# Reading a binding site on NapD, one edit at a time

His31 is the residue to find first. It sits in a strand of the target, and the starting antibody reaches it from both sides: heavy-chain Pro111 and light-chain Val98 pack against it, and the side chain of light-chain Tyr96 hydrogen bonds to its backbone. Around it lie small and greasy strand residues, with charged Arg38, Glu29 and Glu81 further out.

The target is the chaperone NapD from Pseudomonadota. Everything here is computed, not measured: the structures are predicted, and each change in binding reflects how a structure prediction model scores that variant's interface.

Target sequence: MNIAGVLIHSLPGSTETVKHSLTTLPGVEVHAVSADGRMVVTVEGESADALADAFRGFNNMSGVLSAAMVYHHFDSDSGQET

Starting antibody, heavy and light variable domains: VH: QVQLVQSGAEVKKPGSSVKVSCKASGGSISDLAISWVRQAPGQGLEWMGWIIPIFGMANYAQKFQGRVIITADESSNTAYMELNSLKSEDTAVYYCAKIKRFLFGRYGVAPLSALDIWGQGTMVTVSS VL: DIVLTQTPLSLPVSLGDQASISCRSSQSLVSSNGKTNLHWYLQKPGQSPKLLIYKVSNRDSGVPDRFSGSGSGTDFTLKISRVEAEDLGVYFCSQYDVSPDYTFGAGTKLELK

A model of the two together, with the target as the first chain:
């Protein structure tokens, strides 16, 4: 299992649209949304490549000003990453 | 192991404010996400808001929007909840609690909304 | 807002009984990505709440295996296979939605007959 934490910042007025779009993506969960359009998001995937593709998608999403990976964990066989 | 220790009981007059502290030990407040929950005597639990100190992000329940301010001070390793314009119905025990497996941290996997470590509670009594 | 309804509000038992507590949501708690943020807490007299079960069926560290959670959609159940004295208290279910809607059930008091 692979997971990344992403901080997304949306354009003013696009926050609900971006939040909705994110919640429809497989493996993506929105955990927090601030009034200024910042969102704490996790994405789970089968591989590092799948996470990279999702992250690239966030940066290309309409209404997104920026997406920054702030945390990631690659669980190649649990315990090896600790 | 993270522990949360809260400030002592307070008696307040209507219209005043209260600021309850929640000091973390066994870990840095900057690695946590902290929720505040209250419980009126003989009643259930009511969520007030949370803070994610590392991002400077806070959200509040609609009922408390405009009356509650949740902050964190990294230098004292302490989170705070301030409730303004107190009324008698604000008489309650106030708890801080950390969110299980917050996403920022060396061993975090994914944030869960569950509250796994709770402070001991702070009784706030509002009476004239 | 999502409303959680717990039944029963009071559950008198004898030690050794099986106990079952229901939590029903006013709308489905399954998010579009299949996750369900439904949790259970126990508050013993004079104590802070303690997490028992997170995300429907996962026991928190140190929680005995006599506790189990189940359910999906709108209907969730906490079961205790054999009630012990330390299990007495008030049980709360809770849910979280990012909008931000964090709500608790009213509680179920597990008490001796």
């Amino acid at each position: 299992m692979n997971i990344a934490g992403v901080l997304i910042h949306s354009l003013p007025g696009s926050t609900e649209t971006v939040k909705h779009s994110l919640t429809t993506l497989p493996g993506v969960e929105v955990h927090a949304v601030s009034a200024d359009g910042r969102m704490v998001v996790t994405v789970e995937g089968e591989s590092a490549d799948a996470l990279a593709d999702a992250f690239r998608g966030f940066n290309n999403m309409s209404g997104v000003l920026s997406a920054a990976m702030v945390y990631h964990h690659f669980d190649s066989d649990s315990g090896q990453e600790t | 192991q993270v522990q949360l220790v809260q400030s002592g009981a307070e008696v307040k007059k209507p219209g005043s404010s209260v600021k309850v502290s929640c000091k973390a030990s066994g870990g840095s407040i900057s690695d946590l996400a902290i929720s505040w929950v209250r419980q009126a005597p003989g009643q259930g639990l009511e969520w007030m808001g949370w803070i994610i100190p590392i991002f400077g992000m806070a959200n509040y329940a609609q009922k408390f929007q405009g009356r509650v301010i949740i902050t964190a001070d990294e230098s004292s390793n302490t989170a705070y909840m301030e409730l303004n314009s107190l009324k008698s119905e604000d008489t309650a025990v106030y708890y801080c609690a950390k969110i299980k497996r917050f996403l920022f941290g060396r061993y975090g996997v994914a944030p869960l909304s569950a509250l796994d470590i709770w402070g001991q509670g702070t009784m706030v009594t509002v009476s004239s | 807002d999502i409303v959680l309804t717990q039944t029963p509000l009071s559950l008198p038992v004898s030690l050794g009984d099986q106990a079952s507590i229901s939590c029903r949501s006013s709308q489905s708690l399954v998010s579009s990505n299949g996750k369900t943020n439904l949790h259970w807490y126990l508050q013993k007299p004079g104590q802070s709440p303690k997490l028992l079960i997170y995300k429907v069926s996962n026991r928190d560290s140190g929680v005995p295996d006599r506790f189990s959670g189940s359910g999906s959609g709108t209907d969730f159940t906490l079961k205790i296979s054999r009630v012990e004295a330390e299990d007495l208290g008030v049980y709360f279910c809770s849910q979280y939605d990012v909008s931000p809607d964090y709500t608790f059930g009213a509680g179920t008091k597990l008490e001796l007959k």

Residues are numbered sequentially along each chain, not by an antibody scheme. Each step edits the reference, the best design so far.

## Heavy-chain loops across the strands

What happens when four heavy-chain residues change together, F55Y + R101S + Y107R + P111G? In CDR-H2, Phe55 packs on target Val40 and Val70, and its backbone hydrogen bonds to Arg38. In CDR-H3, Pro111 packs on His31 and Thr42, Tyr107 grazes Tyr71, and Arg101 has no lasting contact.

Computed binding goes up, and all four edits join the reference. Tyr55 now packs on Leu7 and Val70 and keeps its backbone bond to Arg38. Ser101 lightly touches Thr82, while Arg107 and Gly111 make only light contact with Tyr71 and His31. Tyrosine probably suits position 55 because it keeps an aromatic ring against greasy neighbors, but the gain belongs to the group.

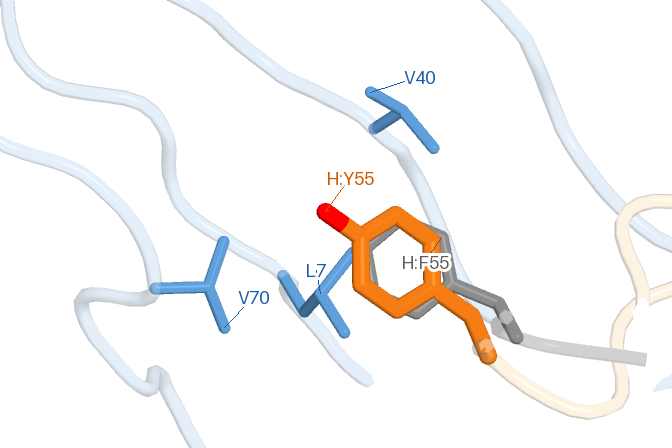
Close-up of heavy-chain F55Y with target Leu7, Val40 and Val70; the old side chain is gray, the new one orange and the target blue. In every panel, a dashed line is a polar contact in that particular model; some don't hold up in repeat predictions, and the text doesn't count them.

## Light-chain loops beside Glu29 and His31

Can both chains change at once, with heavy-chain S101Q + G108L and light-chain N33G + Y96M? Ser101 and Gly108 make slight contacts with Thr82 and Tyr71. In CDR-L1, Asn33 packs on Glu29; in CDR-L3, the Tyr96 side chain hydrogen bonds to the backbone of His31.

The variant comes out far behind in the prediction, so the reference stands. The model cannot place it reliably, which leaves no new contacts to read. Methionine lacks tyrosine's hydroxyl, so losing the bond at His31 may contribute, though any of the four could matter.

What if position 33 becomes longer instead, in heavy-chain S101Y + G111H + L112F with light-chain N33Q? Before the edits, Ser101 and Gly111 only lightly meet Thr82 and His31, Leu112 packs on Ala32, and Asn33 packs on Glu29.

Computed binding stays about level, and the reference is kept. Gln33 hydrogen bonds to the backbones of Leu25 and Val28 and packs on Val28 and Glu29. His111 packs on and hydrogen bonds to His31, Phe112 still packs on Ala32, and Tyr101 finds no steady partner. The added contacts bring no predicted gain, and the contact picture does not explain why.

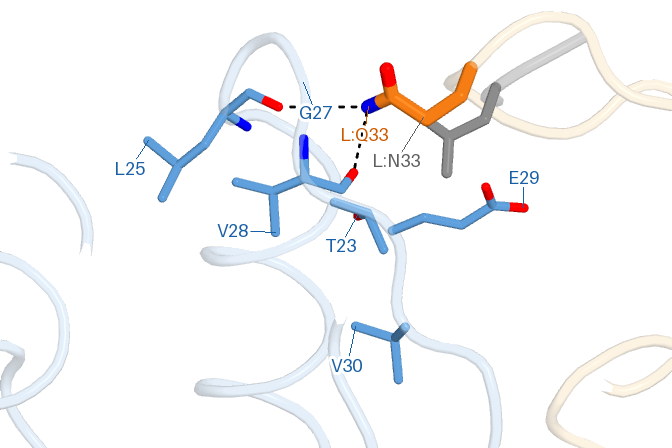
Close-up of light-chain N33Q with target Thr23, Leu25, Gly27, Val28, Glu29 and Val30.

## Around Arg38, Tyr71 and His31

Does the hydroxyl at heavy-chain position 55 matter? The step makes heavy-chain Y55F + G105D + R107K and light-chain D101P. Tyr55 packs on Leu7 and Val70, with its backbone bonded to Arg38. Gly105 and Arg107 brush Tyr71, and light-chain Asp101 has no steady contact.

Computed binding goes down sharply, and no edit is adopted. With no trustworthy placement, the question stays open: Y55F removes only a hydroxyl, but three other edits came with it.

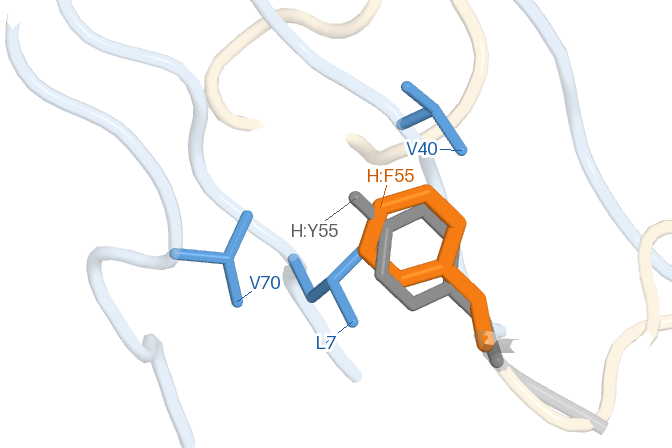
Close-up of heavy-chain Y55F, laid onto the earlier design's pose, with target Leu7, Val40 and Val70.

How does CDR-H3 take heavy-chain R107Y + G111R? Arg107 skims Tyr71, and Gly111 lightly meets His31. The first edit restores the starting residue; the second puts a long, charged side chain where there was none.

The pair lands far behind the reference, which is unchanged, and again the model offers no dependable pose. Since His111 was tolerated earlier, bulk alone seems a poor explanation; arginine's length and charge may be the trouble, but the pair does not separate the two edits.

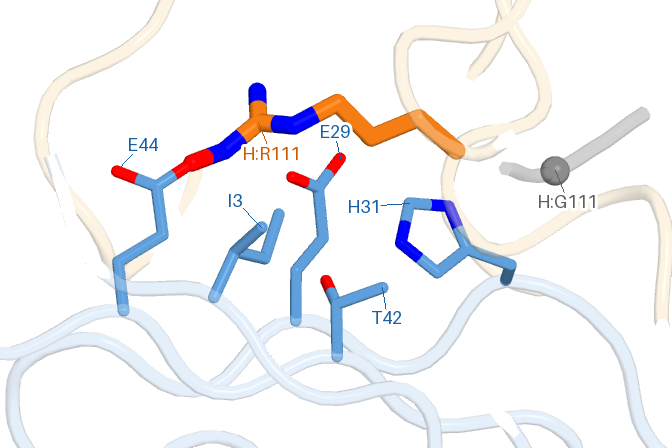
Close-up of heavy-chain G111R with target Ile3, Glu29, His31, Thr42 and Glu44.

## The CDR-H3 tip near Ser78 to Glu81

What does a positive charge do at heavy-chain position 102? The single edit is F102R, and Phe102 has no steady contact with the target.

This variant comes out ahead in the prediction, and Arg102 enters the reference. It lightly touches Glu44, Ser78, Gly79, Gln80 and Glu81. Nearby, the backbones of Ser101 and Leu103 now pair with those of Thr82 and Gln80, and Lys98 packs on Thr82, while Leu112 gives up Ala32. The likely attraction is between arginine's positive charge and the two glutamates. As the only edit, it earns the credit.

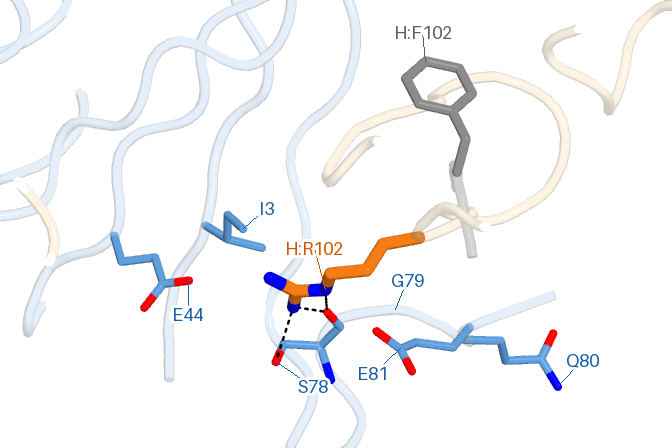
Close-up of heavy-chain F102R, with the old binder laid onto the new pose, and target Ile3, Glu44, Ser78, Gly79, Gln80 and Glu81.

Can this region give up some grease and a hydroxyl, through heavy-chain L103T + G111T and light-chain Y54R + Y96F? Leu103 packs on Thr82 and pairs its backbone with Gln80. Gly111's backbone bonds to His31, as does the Tyr96 side chain to the His31 backbone. Tyr54, in the light-chain framework, just reaches Glu81.

Computed binding falls a long way, and the reference holds. Thr103 keeps the backbone pairing but loses the packing. Thr111 packs on His31 while neighboring Ala110 takes over a backbone bond there, and Arg54 still only grazes Glu81. A new salt bridge from heavy-chain Lys100 to Glu81 does not rescue the variant. Phe96 now barely meets His31; without a hydroxyl it cannot replace tyrosine's hydrogen bond, one plausible part of a shared loss.

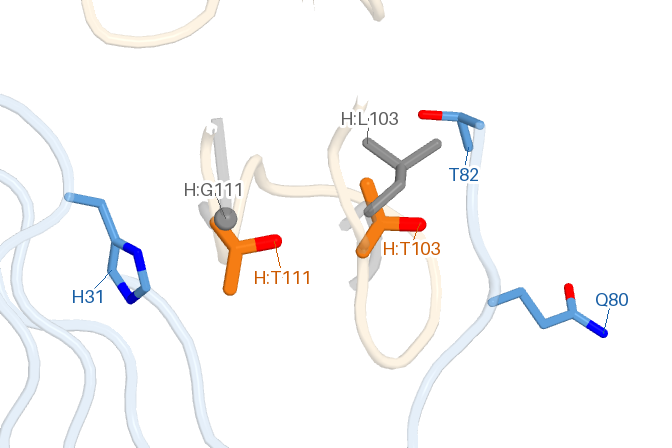
Close-up of heavy-chain L103T and G111T with target His31, Gln80 and Thr82.

What follows from one small edit on each chain, heavy-chain F104Y with light-chain V98P? Phe104 packs on Ile3, Tyr71, Ser78 and Gly79. Val98 packs on Lys19, Val30, His31, Ala32 and Val33.

Computed binding goes up, and both edits are carried forward. Tyr104 keeps all its partners and adds His73; Pro98 keeps Val30, His31 and Ala32 but lets go of Lys19 and Val33. Elsewhere, Lys100 forms a salt bridge with Glu81, the Ser101 side chain hydrogen bonds to Thr82, and light-chain Ser32 bonds to the backbone of Thr23. Tyrosine's mix of ring and hydroxyl probably suits this part-greasy, part-polar patch, but the two edits share the credit.

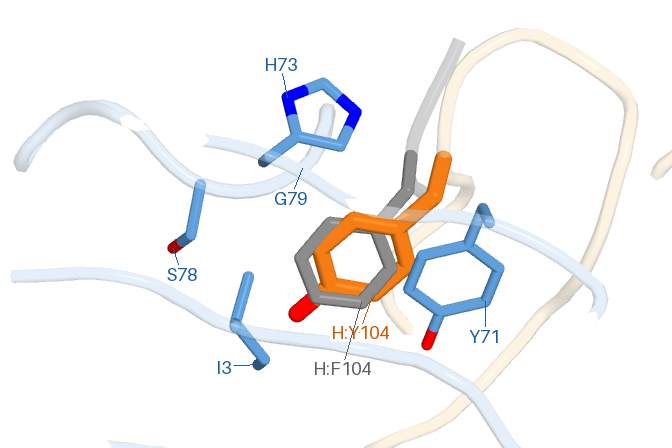
Close-up of heavy-chain F104Y with target Ile3, Tyr71, His73, Ser78 and Gly79.

## Heavy-chain Ser101 and the Thr82 strand

Can proline stand in for serine here, in heavy-chain S101P + G108D? Ser101 pairs its backbone with Thr82 and adds a side-chain hydrogen bond to the same residue. Gly108 has only slight contact with Tyr71.

The answer is a steep drop in computed binding, and neither edit is kept. Pro101 and Asp108 both lack steady contacts. Lys98 and Lys100 lose their bonds to Thr82 and Glu81, and Tyr55 loses its backbone bond to Arg38, though Arg102 gains a salt bridge with Glu29. Proline has neither serine's hydroxyl nor a free backbone N–H, which probably hurts at Thr82; Asp108 may also contribute.

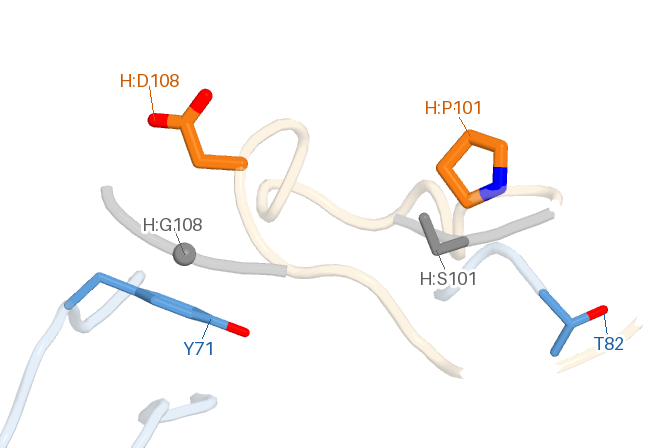
Close-up of heavy-chain S101P and G108D with target Tyr71 and Thr82.

What if the charge moves one place along the loop, with heavy-chain S101R + R102L? Ser101 holds Thr82 as before, and Arg102 lightly touches Ser78, Gly79, Gln80 and Glu81.

The double edit trails the reference by a wide margin and is dropped. Arg101 finds no steady contact, and Leu102 merely brushes His31. The bonds from Lys98 to Thr82 and from Lys100 to Glu81 vanish too. Leucine cannot offer a positive charge near Glu81, a likely part of the loss, though the edits are not separated.

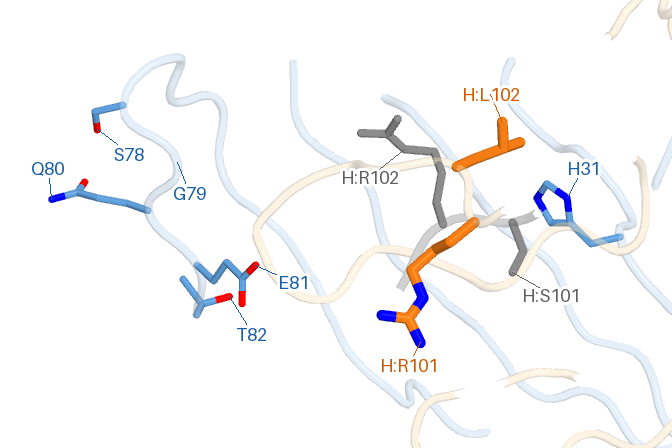
Close-up of heavy-chain R102L and S101R with target His31, Ser78, Gly79, Gln80, Glu81 and Thr82.

## CDR-L1 over Thr23

Would a longer side chain reach more of the target in light-chain S32K? Ser32 packs on Thr23 and hydrogen bonds to its backbone.

It does reach further, yet computed binding is essentially unchanged, and serine stays in the reference. Lys32 hydrogen bonds to the backbones of Thr23, Leu25 and Val28 and packs on Thr23 and Val28. Holding a long, flexible side chain in place may offset those contacts.

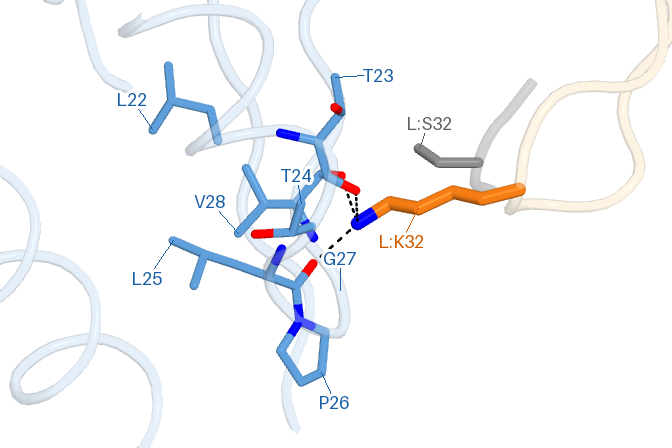
Close-up of light-chain S32K with target Leu22, Thr23, Thr24, Leu25, Pro26, Gly27 and Val28.

## CDR-H3 beside Tyr71

Can two glycines take on side chains, in heavy-chain G108L + G111Q? Gly108 touches Tyr71 only lightly, and the backbone of Gly111 hydrogen bonds to His31.

The prediction puts the variant level with the reference, which does not change. Leu108 packs on Gly5 and Tyr71, and Gln111 keeps the backbone bond while packing on His31. Against that, Tyr104 loses His73 and light-chain Ser32 loses its bond to Thr23, so gains and losses may roughly cancel.

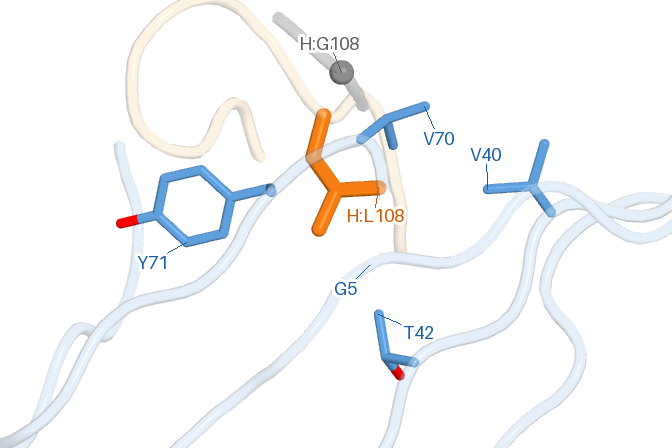
Close-up of heavy-chain G108L with target Gly5, Val40, Thr42, Val70 and Tyr71.

Does a large aromatic ring help in the same neighborhood, as heavy-chain R107W? Arg107 makes light contact with Val70 and Tyr71.

Computed binding goes down, and arginine stays. Trp107 only grazes Val70, and light-chain Ser32 again loses its bond to Thr23. A big greasy ring that finds nothing to pack against is probably a poor trade for a charged side chain.

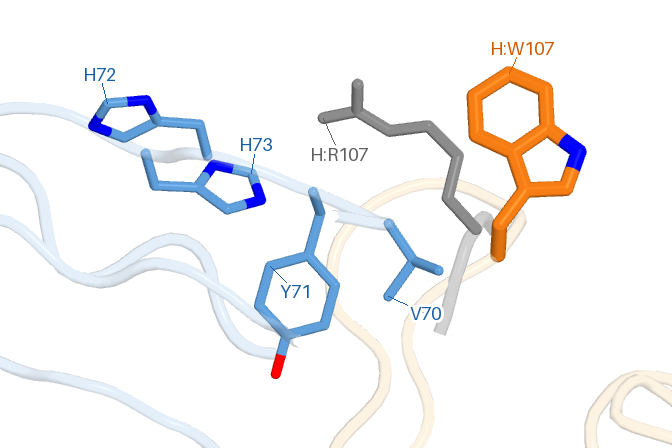
Close-up of heavy-chain R107W with target Val70, Tyr71, His72 and His73.

## CDR-H2 and CDR-L3 along Val30 to Ala35

How much change can the middle of the interface absorb? The step makes heavy-chain W50F + G56E and light-chain P98Q + S99Q. Trp50 packs on Ala32, Val33 and Ser34; Gly56's backbone bonds to Arg38; Pro98 packs on Val30, His31 and Ala32; and Ser99 lightly touches Glu16 and Lys19.

The variant finishes far behind, with no reliable pose, and the reference stays put. Polar glutamine may sit poorly where Pro98 met Val30 and Ala32, but four edits share the blame.

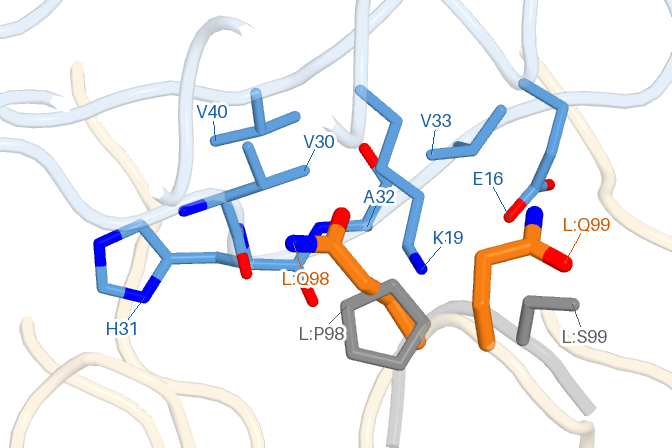
Close-up of light-chain P98Q and S99Q, laid onto the earlier design's pose, with target Glu16, Lys19, Val30, His31, Ala32, Val33 and Val40.

Do the starting residues still work at two positions, heavy-chain Y55F with light-chain P98V? Tyr55 packs on Leu7 and Val40, its backbone bonded to Arg38, and Pro98 covers Val30, His31 and Ala32.

Together they send computed binding down sharply, and both are rejected. Yet Phe55 keeps every contact of Tyr55, and Val98 regains Lys19 and Val33. Light-chain Ser32 does lose Thr23, but the contacts hardly account for so large a fall.

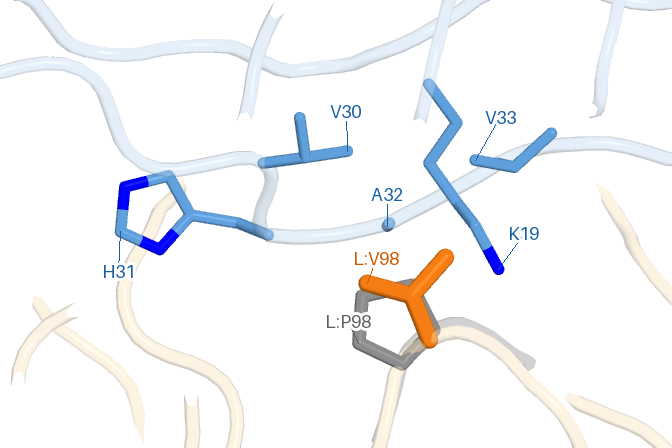
Close-up of light-chain P98V with target Lys19, Val30, His31, Ala32 and Val33.

What do heavy-chain S101T + G105D and light-chain Y96H + S99R do together? Ser101 bonds to Thr82 through backbone and side chain, Gly105 lightly meets His73, the Tyr96 side chain bonds to the His31 backbone, and Ser99 skims Glu16 and Lys19.

The set comes out far behind, leaving the reference intact. The whole binder shifts on the target: Thr101, Asp105 and His96 lose steady contact, and Arg99 lightly touches Val33, Ser34 and Ala35. The bonds made by Lys98, Lys100 and Leu103 go as well. Arg99 would put a positive charge near Lys19, so repulsion may play a part.

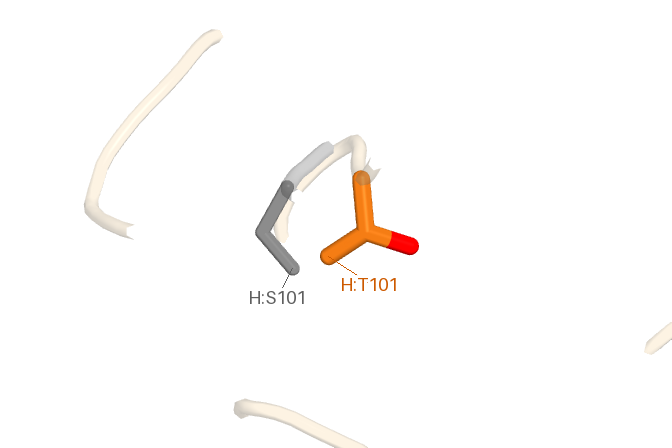
Close-up of heavy-chain S101T, with the old binder laid onto the new pose; no target residue is close enough to be drawn.

Is any aromatic ring enough at heavy-chain position 50? W50F tests this alone, replacing a tryptophan that packs on Ala32, Val33 and Ser34.

Computed binding goes down, so tryptophan remains. Phe50 only brushes Ala32, and Asn59 loses its bond to the backbone of Ala35, while light-chain Pro98 and Ser99 gain backbone bonds to Lys19. Phenylalanine's smaller ring probably covers too little of this strand.

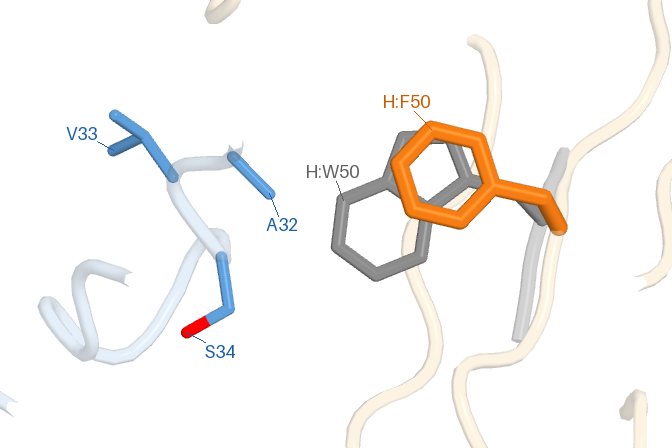
Close-up of heavy-chain W50F with target Ala32, Val33 and Ser34.

And can CDR-H2 trade polarity for grease, in heavy-chain G56Y + N59L? Gly56's backbone bonds to Arg38. The Asn59 side chain hydrogen bonds to the backbones of Val33 and Ala35 and packs on Ser34.

The pair falls far short of the reference in the prediction and is not adopted. Tyr56 has no steady contact, Leu59 packs on Ala32, and Tyr55 loses Leu7. Leucine's side chain cannot hydrogen bond, which probably matters beside this strand, though G56Y may share the cost.

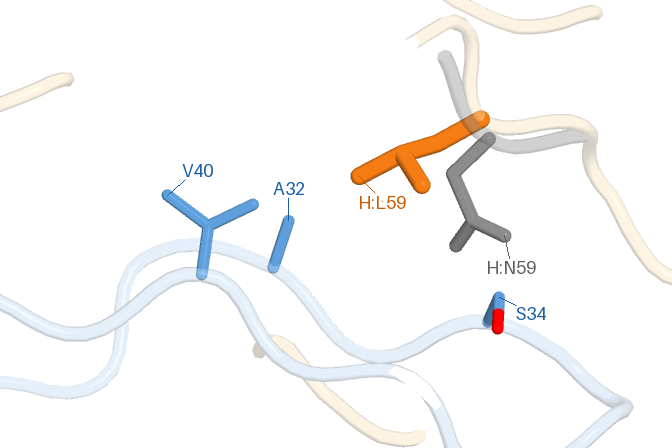
Close-up of heavy-chain N59L, with the old binder laid onto the new pose, and target Ala32, Ser34 and Val40.

## The assembled interface

The overall best is the reference set by F104Y with V98P. Relative to the start it carries heavy-chain F55Y + R101S + F102R + F104Y + Y107R + P111G and light-chain V98P, and its computed binding is far ahead of the starting design's.

Final antibody, heavy and light variable domains: VH: QVQLVQSGAEVKKPGSSVKVSCKASGGSISDLAISWVRQAPGQGLEWMGWIIPIYGMANYAQKFQGRVIITADESSNTAYMELNSLKSEDTAVYYCAKIKSRLYGRRGVAGLSALDIWGQGTMVTVSS VL: DIVLTQTPLSLPVSLGDQASISCRSSQSLVSSNGKTNLHWYLQKPGQSPKLLIYKVSNRDSGVPDRFSGSGSGTDFTLKISRVEAEDLGVYFCSQYDPSPDYTFGAGTKLELK

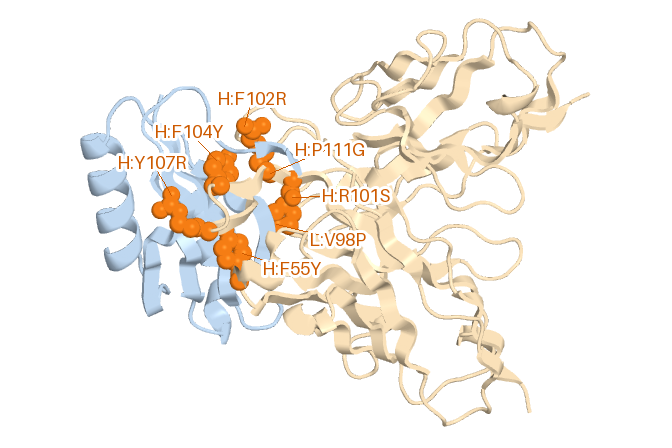
The whole final complex, with the target pale blue, the binder pale orange and the side chains that differ from the start as orange spheres.

## What this target wants from a binder

Along Ala32 to Ala35, the predictions favor a broad ring and a hydrogen-bonding side chain. Heavy-chain Trp50 has the clearest support, since phenylalanine alone lowers computed binding. Asn59 fits the strand's backbone; leucine fell sharply there, but alongside G56Y. At position 56, glycine's backbone reaches Arg38, and both larger replacements appeared only in losing groups. Tyrosine is favored at position 55, though phenylalanine was never tested there alone.

Near Ser78 to Thr82, a positive charge at heavy-chain position 102 is well supported, because F102R gained by itself. Ser101 is best left small and polar once it bonds to Thr82: proline, arginine and threonine all then fell sharply, always in company. Tyr104 suits its mixed patch, with credit shared with light-chain Pro98. Arg107 is favored over tryptophan, which lost alone.

Around His31, light-chain position 96 appears to want tyrosine's hydrogen bond; methionine, phenylalanine and histidine each appeared in sharp losses, never alone. Heavy-chain position 111 is more permissive: histidine and glutamine held level within groups, while arginine and threonine sat in groups that fell. In CDR-L1, serine or lysine at position 32 scores alike, and glutamine at 33 was tolerated in a group.

The predictions advise against shrinking Trp50, placing a large ring at 107, or giving up the polar contacts to the target's backbone. They also warn that extra contacts alone do not promise stronger computed binding.